Researcher: The target is a VOC family protein from Pseudomonadota.

Target sequence: MSKLDLATSGKPVTYVYVTDVDRGLAFYRDTLGLSVVEGSADPYGCFLDLPGGLLRLTKMGDHQPSPHPVLGFEVADIAGTVAGLRGRGVTMDMFEGFGQDADGVATMPDGMKLAFFKDADGNALTLSQPA

Starting nanobody, numbered sequentially: QVQLQESGGGLVQPGGSLRLSCAASGRTISGDPVSWFRQAPGKEREFVATAIWFIGRTFYADSVQGRFTVSRDNAKNTVYLQMNSLKPEDTAVYYCAIHKMSPTTDNATYWGQGTQVTVSS

Structure prediction before any mutation:
Amino acid sequence: MSKLDLATSGKPVTYVYVTDVDRGLAFYRDTLGLSVVEGSADPYGCFLDLPGGLLRLTKMGDHQPSPHPVLGFEVADIAGTVAGLRGRGVTMDMFEGFGQDADGVATMPDGMKLAFFKDADGNALTLSQPA
Amino acid sequence: QVQLQESGGGLVQPGGSLRLSCAASGRTISGDPVSWFRQAPGKEREFVATAIWFIGRTFYADSVQGRFTVSRDNAKNTVYLQMNSLKPEDTAVYYCAIHKMSPTTDNATYWGQGTQVTVSS
């Protein structure tokens, strides 16, 4: 059975809802550094480039964010990424007893590292560094 | 907002098994990371295991790897620690902790009150 083209060449689109597009762009474009897809703006949002895909920011005035992660980035240097995020005003999520250092990075017994944060609307995001 | 109660502890011979339960009330815990800790008399609290459901990983302290397993039953709002091949050095009060992620309020960790496990011949 041949594979579907979505599995071989499809580019994923991640949909994230925000209550205000300008505030969403302040986070995803300006703080995270994602590039806006030229010409993609419409009255309800825009697209941004992700590594390997697209992020669609869509305005939804009554958006209720999930406590579950909606977007994660696997990174090579989580400590450097967290330092950069904190230097740009992002507060990292902290949990007592989770083994996080002062910057919010948890190191698992096998060496995998994790960090958690939110966008301006409370949408949950994650960072991971493979062991 | 979340209350945790451990149960299932007791006295067991070396080589035996116990299953600890961590039952939650107040809120559903199905997606939240869960940790188990233990504390023996006169010692500091020791990490046992952490389950991070949304990445599909459970991490264990070296001393229990291969003998202990974390699982959950979402219908019962309960997390379990299955402890096999128990040793006298596993004797401790065992605590569960739920790391509650909140999109609109501060995150919180909720601790149970503990259950005693005693492994002796």

All structures and binding effects here are computed, not measured.

In the first round, does Thr109Lys make the binder less sticky toward the target?

Modeller: Yes, it is predicted to be far less sticky. Thr109, in CDR3, rests against target Glu96 and hydrogen-bonds to its backbone. Lysine yields no reliable pose, perhaps because it is too long to reproduce that bond.

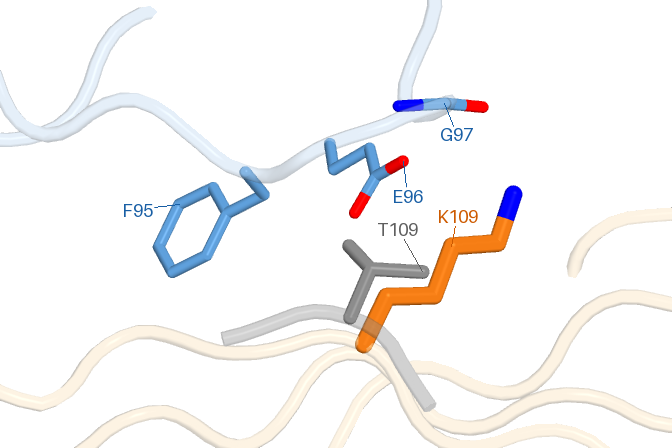
Thr109Lys near target Phe95, Glu96 and Gly97, with the old side chain gray, the new one orange and target residues blue. Throughout, dashed lines are the polar contacts of just the one model drawn; the text follows the consensus of the predictions, so the two can differ.

Researcher: Does the Ile29Phe + His99Leu variant lose affinity?

Modeller: Yes, a loss is predicted. Position 29, in CDR1, makes no lasting contact either way. In CDR3, Leu99 keeps histidine's packing on target Phe95 and Phe98, but loses Gly97 and a hydrogen bond to the Glu96 backbone. Either mutation could be responsible.

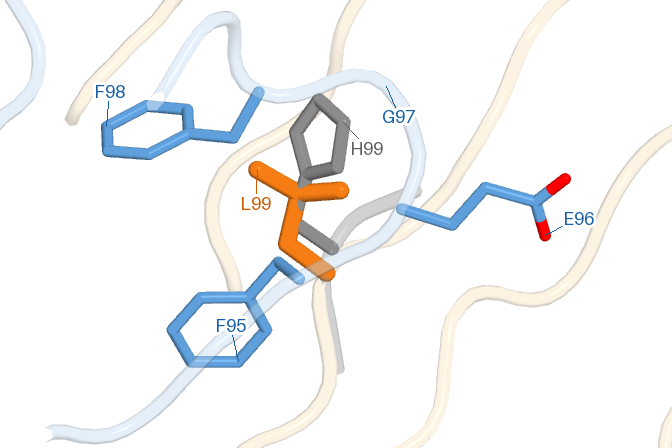
His99Leu beside target Phe95, Glu96, Gly97 and Phe98.

Researcher: Is Phe54Asp + Ala108Ile + Thr109Ala expected to increase affinity?

Modeller: No, a large decrease is expected, with no credible pose. Phe54, in CDR2, sits against target Pro69, Phe116 and Thr126, a mostly nonpolar patch ill suited to aspartate. Position 108 also grows and 109 loses its hydroxyl, so blame cannot be assigned.

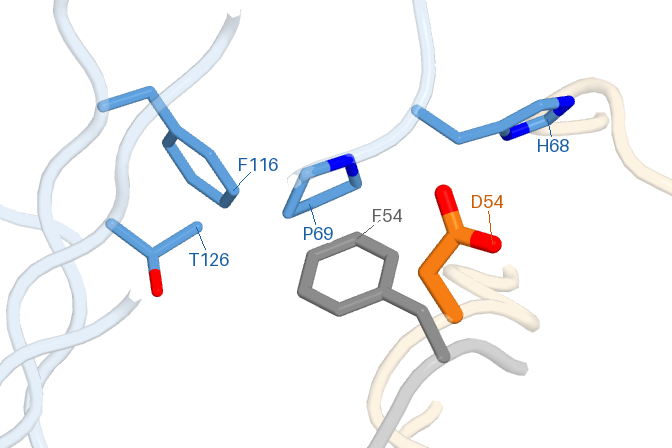
Phe54Asp near target Pro69, Phe116 and Thr126.

Researcher: Does Pro103Trp + Thr109Leu show enhanced affinity over the working design, still our starting sequence?

Modeller: No, predicted affinity is greatly diminished, and the pose is uncertain. CDR3's Pro103 lies against target Pro65 and Pro67, where tryptophan may be too bulky, while leucine cannot make Thr109's side-chain hydrogen bond.

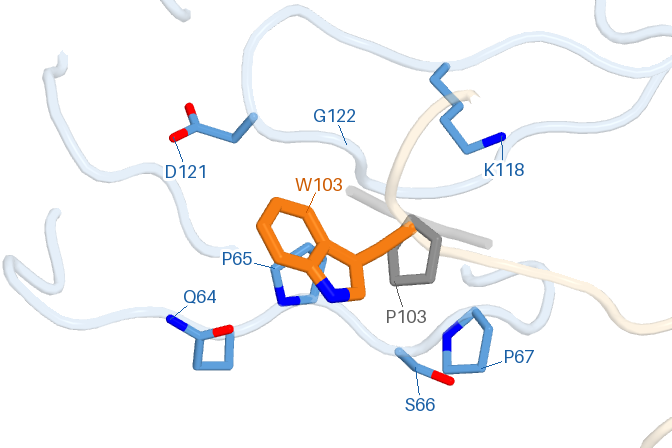
Pro103Trp near target Pro65, Pro67 and Lys118.

Researcher: Does Lys100Asn + Thr105Ile undermine what the working design does well?

Modeller: Yes, it undermines predicted binding. Neither CDR3 position engages the target much, but binder His99 and Ser102 lose their hydrogen bonds to target Glu96 and Lys118. Despite some new packing, the loop seems to settle less favorably.

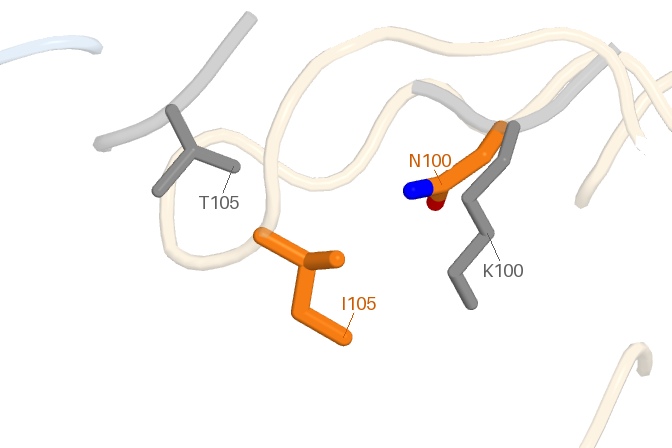
Lys100Asn + Thr105Ile, with no target residue close enough to draw.

Researcher: Comment on whether Asn107Thr favors or disfavors binding.

Modeller: It favors predicted binding and becomes the working design. This CDR3 residue gives up hydrogen bonds to target Asp93 and Lys118 but stays against Phe95. Binder Met101 gains packing on target Pro67, His68 and Pro69, so threonine may help by reseating the loop.

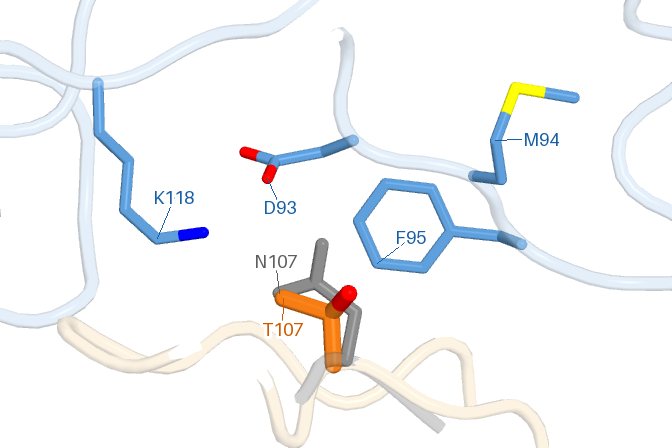
Asn107Thr beside target Asp93, Phe95 and Lys118.

Researcher: With Lys100Val + Ser102Gly + Ala108Gly, does the binder become less sticky?

Modeller: No, it is predicted to become stickier, and all three carry forward. The backbone hydrogen bond to target Lys118 passes from binder residue 102 to Met101, and Thr107 gains packing on target Asp93. The mutated residues only graze the target, suggesting an effect on CDR3's shape.

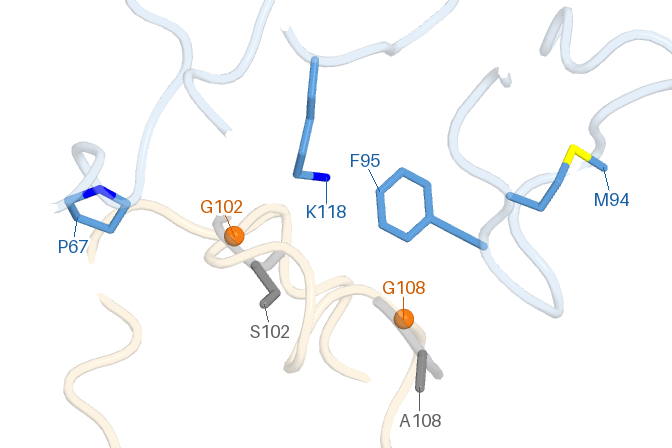
Ser102Gly and Ala108Gly near target Pro67, Met94, Phe95 and Lys118.

Researcher: Does the Met101Arg variant lose affinity?

Modeller: Yes, the model predicts a loss. Arginine keeps target Phe116 and adds hydrogen bonds to Thr126 and the Leu125 backbone, but drops Pro69. Those bonds may not repay the cost of putting a charge on a nonpolar patch.

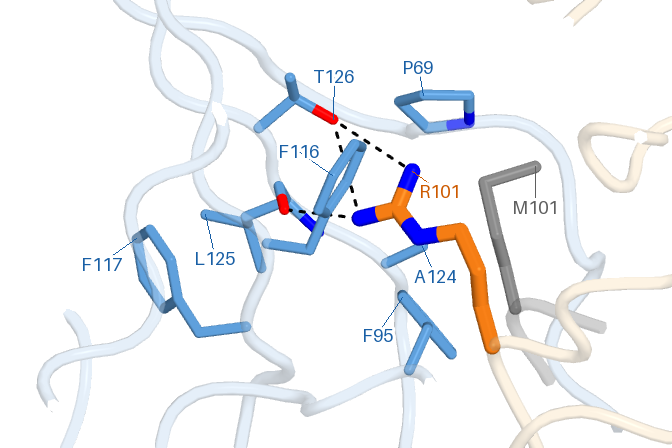
Met101Arg among target Pro69, Phe116, Leu125 and Thr126.

Researcher: Is Val34Met + Ile55Met expected to increase affinity?

Modeller: Yes, an increase is expected, and both join the working design. In CDR2, Met55 reaches target Leu114 as well as Met112, and neighboring Ile52 gains target Met108 and Leu114. Flexible methionine plausibly fits this greasy surface better, though Met34 in CDR1 could contribute without steady contact.

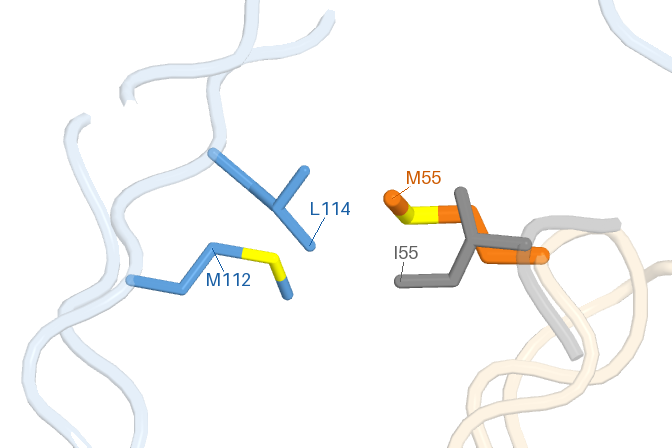
Ile55Met beside target Met112 and Leu114.

Researcher: Does Met55Trp + Thr104Trp + Gly108Thr enhance affinity over the working design?

Modeller: No, computed affinity falls sharply, and no dependable pose emerges. All three add bulk: at 55 against target Met112 and Leu114, at 104 against Lys118, and at 108 beside Met94 and Phe95. Crowding at any of them is plausible.

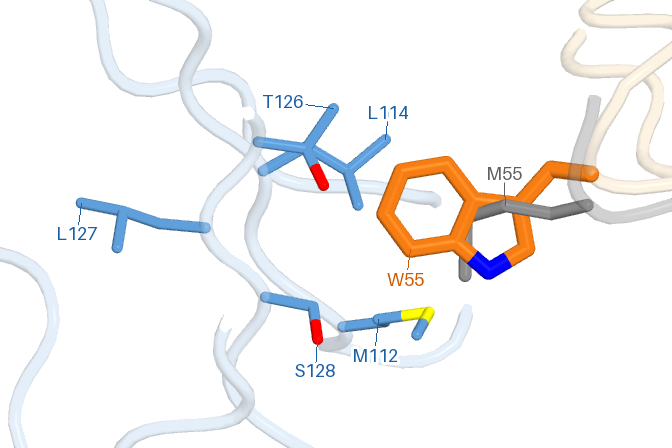
Met55Trp near target Met112, Leu114 and Thr126.

Researcher: Does Val100Leu + Thr109Ser undermine the working design?

Modeller: Yes, predicted binding suffers. Serine keeps the hydrogen bond and packing with target Glu96, Leu100 still just brushes target Phe95, and binder Arg45 even gains a salt bridge to Glu96. The contacts don't explain the decline.

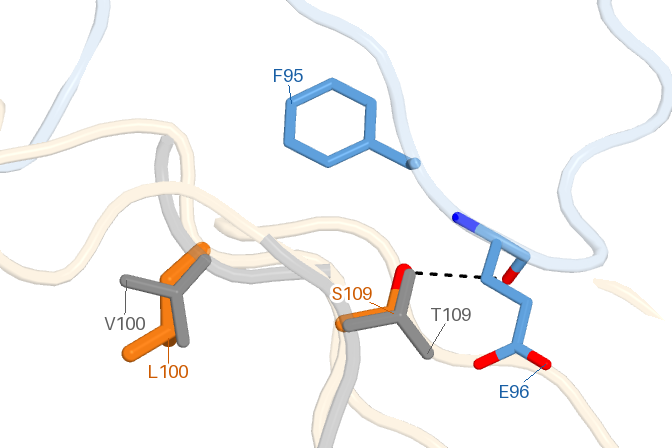
Val100Leu + Thr109Ser near target Phe95 and Glu96.

Researcher: Does Gly108Ala favor or disfavor binding?

Modeller: It disfavors binding in the model. Restoring alanine loses only a glancing touch on target Met94. This isolates a benefit of glycine, perhaps its small size or backbone freedom.

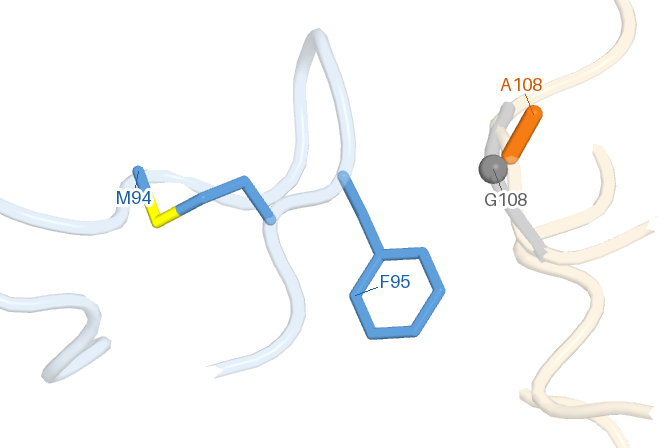
Gly108Ala beside target Met94 and Phe95.

Researcher: With Arg57Tyr, does the binder become less sticky?

Modeller: Yes, less sticky, as modelled. CDR2's salt bridge to target Asp110 becomes a hydrogen bond. Tyrosine adds packing on target Met108, Met112 and Leu114, but binder Phe47, Ile52 and Met55 each lose a contact. The ring seems to compete with its neighbors while sacrificing the charge pair.

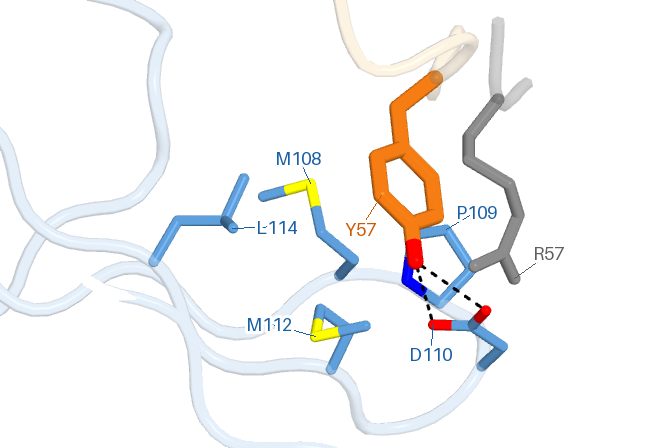
Arg57Tyr near target Met108, Asp110, Met112 and Leu114.

Researcher: Does Ile52Met + Met101Ile lose affinity?

Modeller: Yes, a large loss is predicted. Yet Met52 still meets target Phe98, Met108 and Leu114, and Ile101 still meets Pro69 and Phe116. The contacts offer no explanation, and neither mutation is isolated.

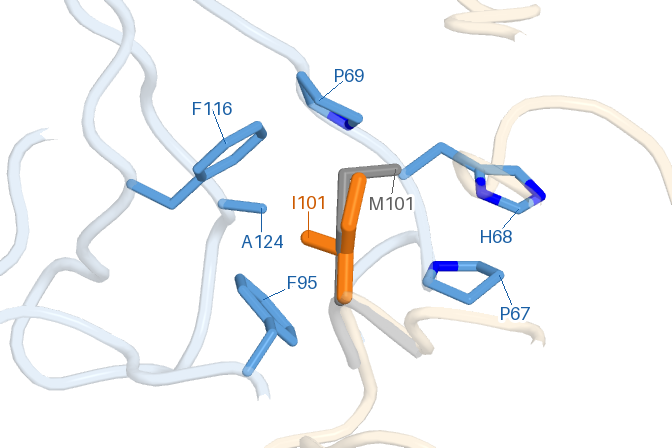
Met101Ile near target Pro69, Phe95 and Phe116.

Researcher: Is His99Glu + Thr104Gln expected to increase affinity?

Modeller: No, a decrease is expected. Glu99 stays on target Phe95 and Phe98 and adds a hydrogen bond to the Gly97 backbone, while Gln104 stays on target Lys118. However, binder Ile52 and Phe54 lose hydrophobic contacts, and a charge beside two aromatic rings may be costly.

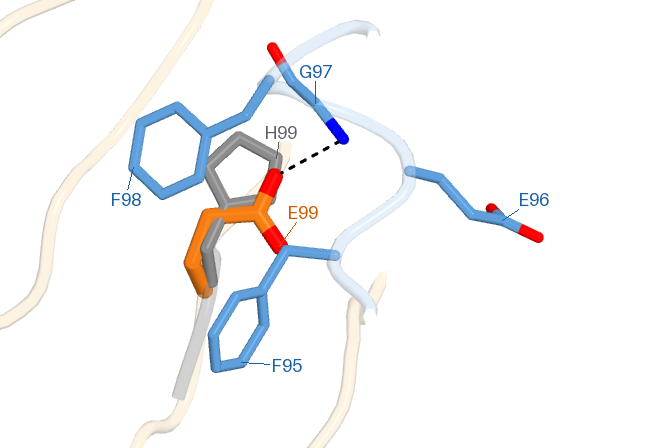
His99Glu beside target Phe95, Gly97 and Phe98.

Researcher: Does Thr104Asp + Thr107Ile + Gly108Glu show enhanced affinity?

Modeller: No, it is predicted to be much diminished. Asp104 leaves target Lys118, and Ile107 loses threonine's hold on Asp93, Phe95 and Lys118, including a hydrogen bond to that lysine. Glu108 forms a salt bridge with Lys118 but sits near target Asp93, where repulsion may offset it.

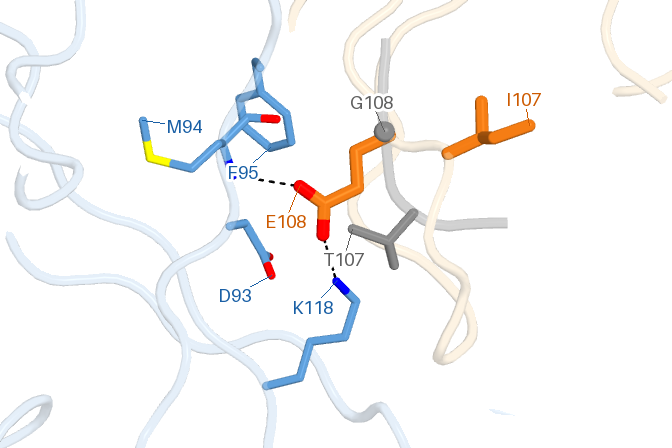
Thr107Ile and Gly108Glu near target Asp93, Phe95 and Lys118, with the old binder laid onto the new pose.

Researcher: Does Gly102Ala undermine the working design?

Modeller: No, it keeps pace in the predictions, but is not carried forward. Alanine trades a light touch on target Lys118 for packing on Pro67, so there appears to be room for a methyl group.

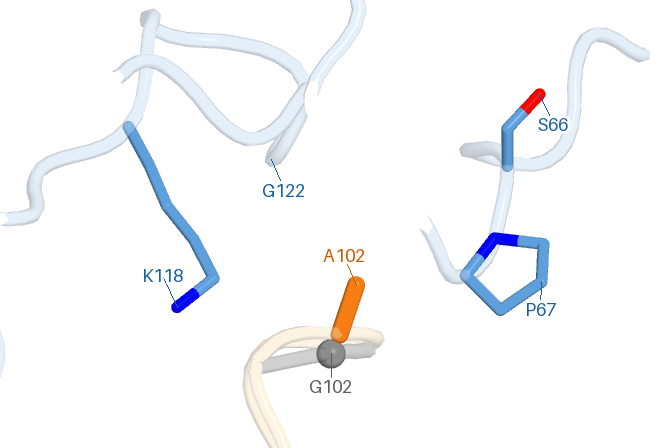
Gly102Ala near target Pro67 and Lys118.

Researcher: Comment on whether Thr109Val favors or disfavors binding.

Modeller: It strongly disfavors predicted binding. Valine has threonine's shape and packs against target Phe95 and Glu96, but lacks the hydroxyl. The hydrogen bond to the Glu96 backbone disappears, as does binder Trp111's bond to Glu96, suggesting that the hydroxyl anchors this region.

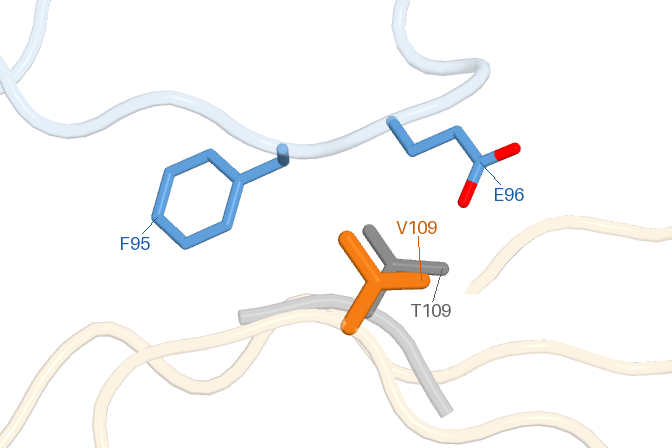
Thr109Val beside target Phe95 and Glu96.

Researcher: Which design comes out best overall?

Modeller: The one carrying Val34Met + Ile55Met + Lys100Val + Ser102Gly + Asn107Thr + Ala108Gly. It is predicted to bind far better than the start, with a confidently modelled interface.

Its sequence: QVQLQESGGGLVQPGGSLRLSCAASGRTISGDPMSWFRQAPGKEREFVATAIWFMGRTFYADSVQGRFTVSRDNAKNTVYLQMNSLKPEDTAVYYCAIHVMGPTTDTGTYWGQGTQVTVSS

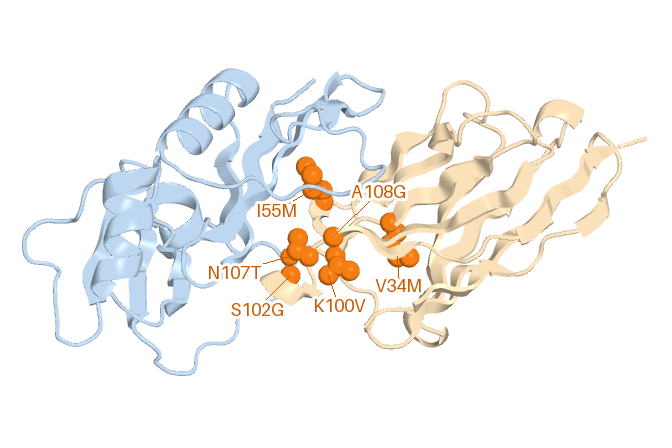
The final complex, with the target pale blue, the binder pale orange and side chains that differ from the start as orange spheres.

Researcher: What does this target want from a binder?

Modeller: The predictions favor hydrophobic coverage with a few precise polar anchors. In CDR2, Ile52, Met55 and Phe59 cover the target's Met108, Met112 and Leu114 patch, while positively charged Arg57 pairs with target Asp110. Binder Phe54 and Met101 supply nonpolar side chains for target Pro69 and Phe116, and binder His99 lies against target Phe95 and Phe98.

At target Glu96, they favor Thr109 with its hydroxyl, supported by framework Trp111. Elsewhere in CDR3, they favor threonine at 107 beside target Asp93, Phe95 and Lys118, glycine at 108, and glycine or alanine at 102.

Avoid removing the hydroxyl at 109, putting arginine at 101 or trading Arg57 for tyrosine. Tryptophans and acidic residues added at the interface also fare poorly, though only in combinations. Extra contacts alone do not ensure better predicted binding.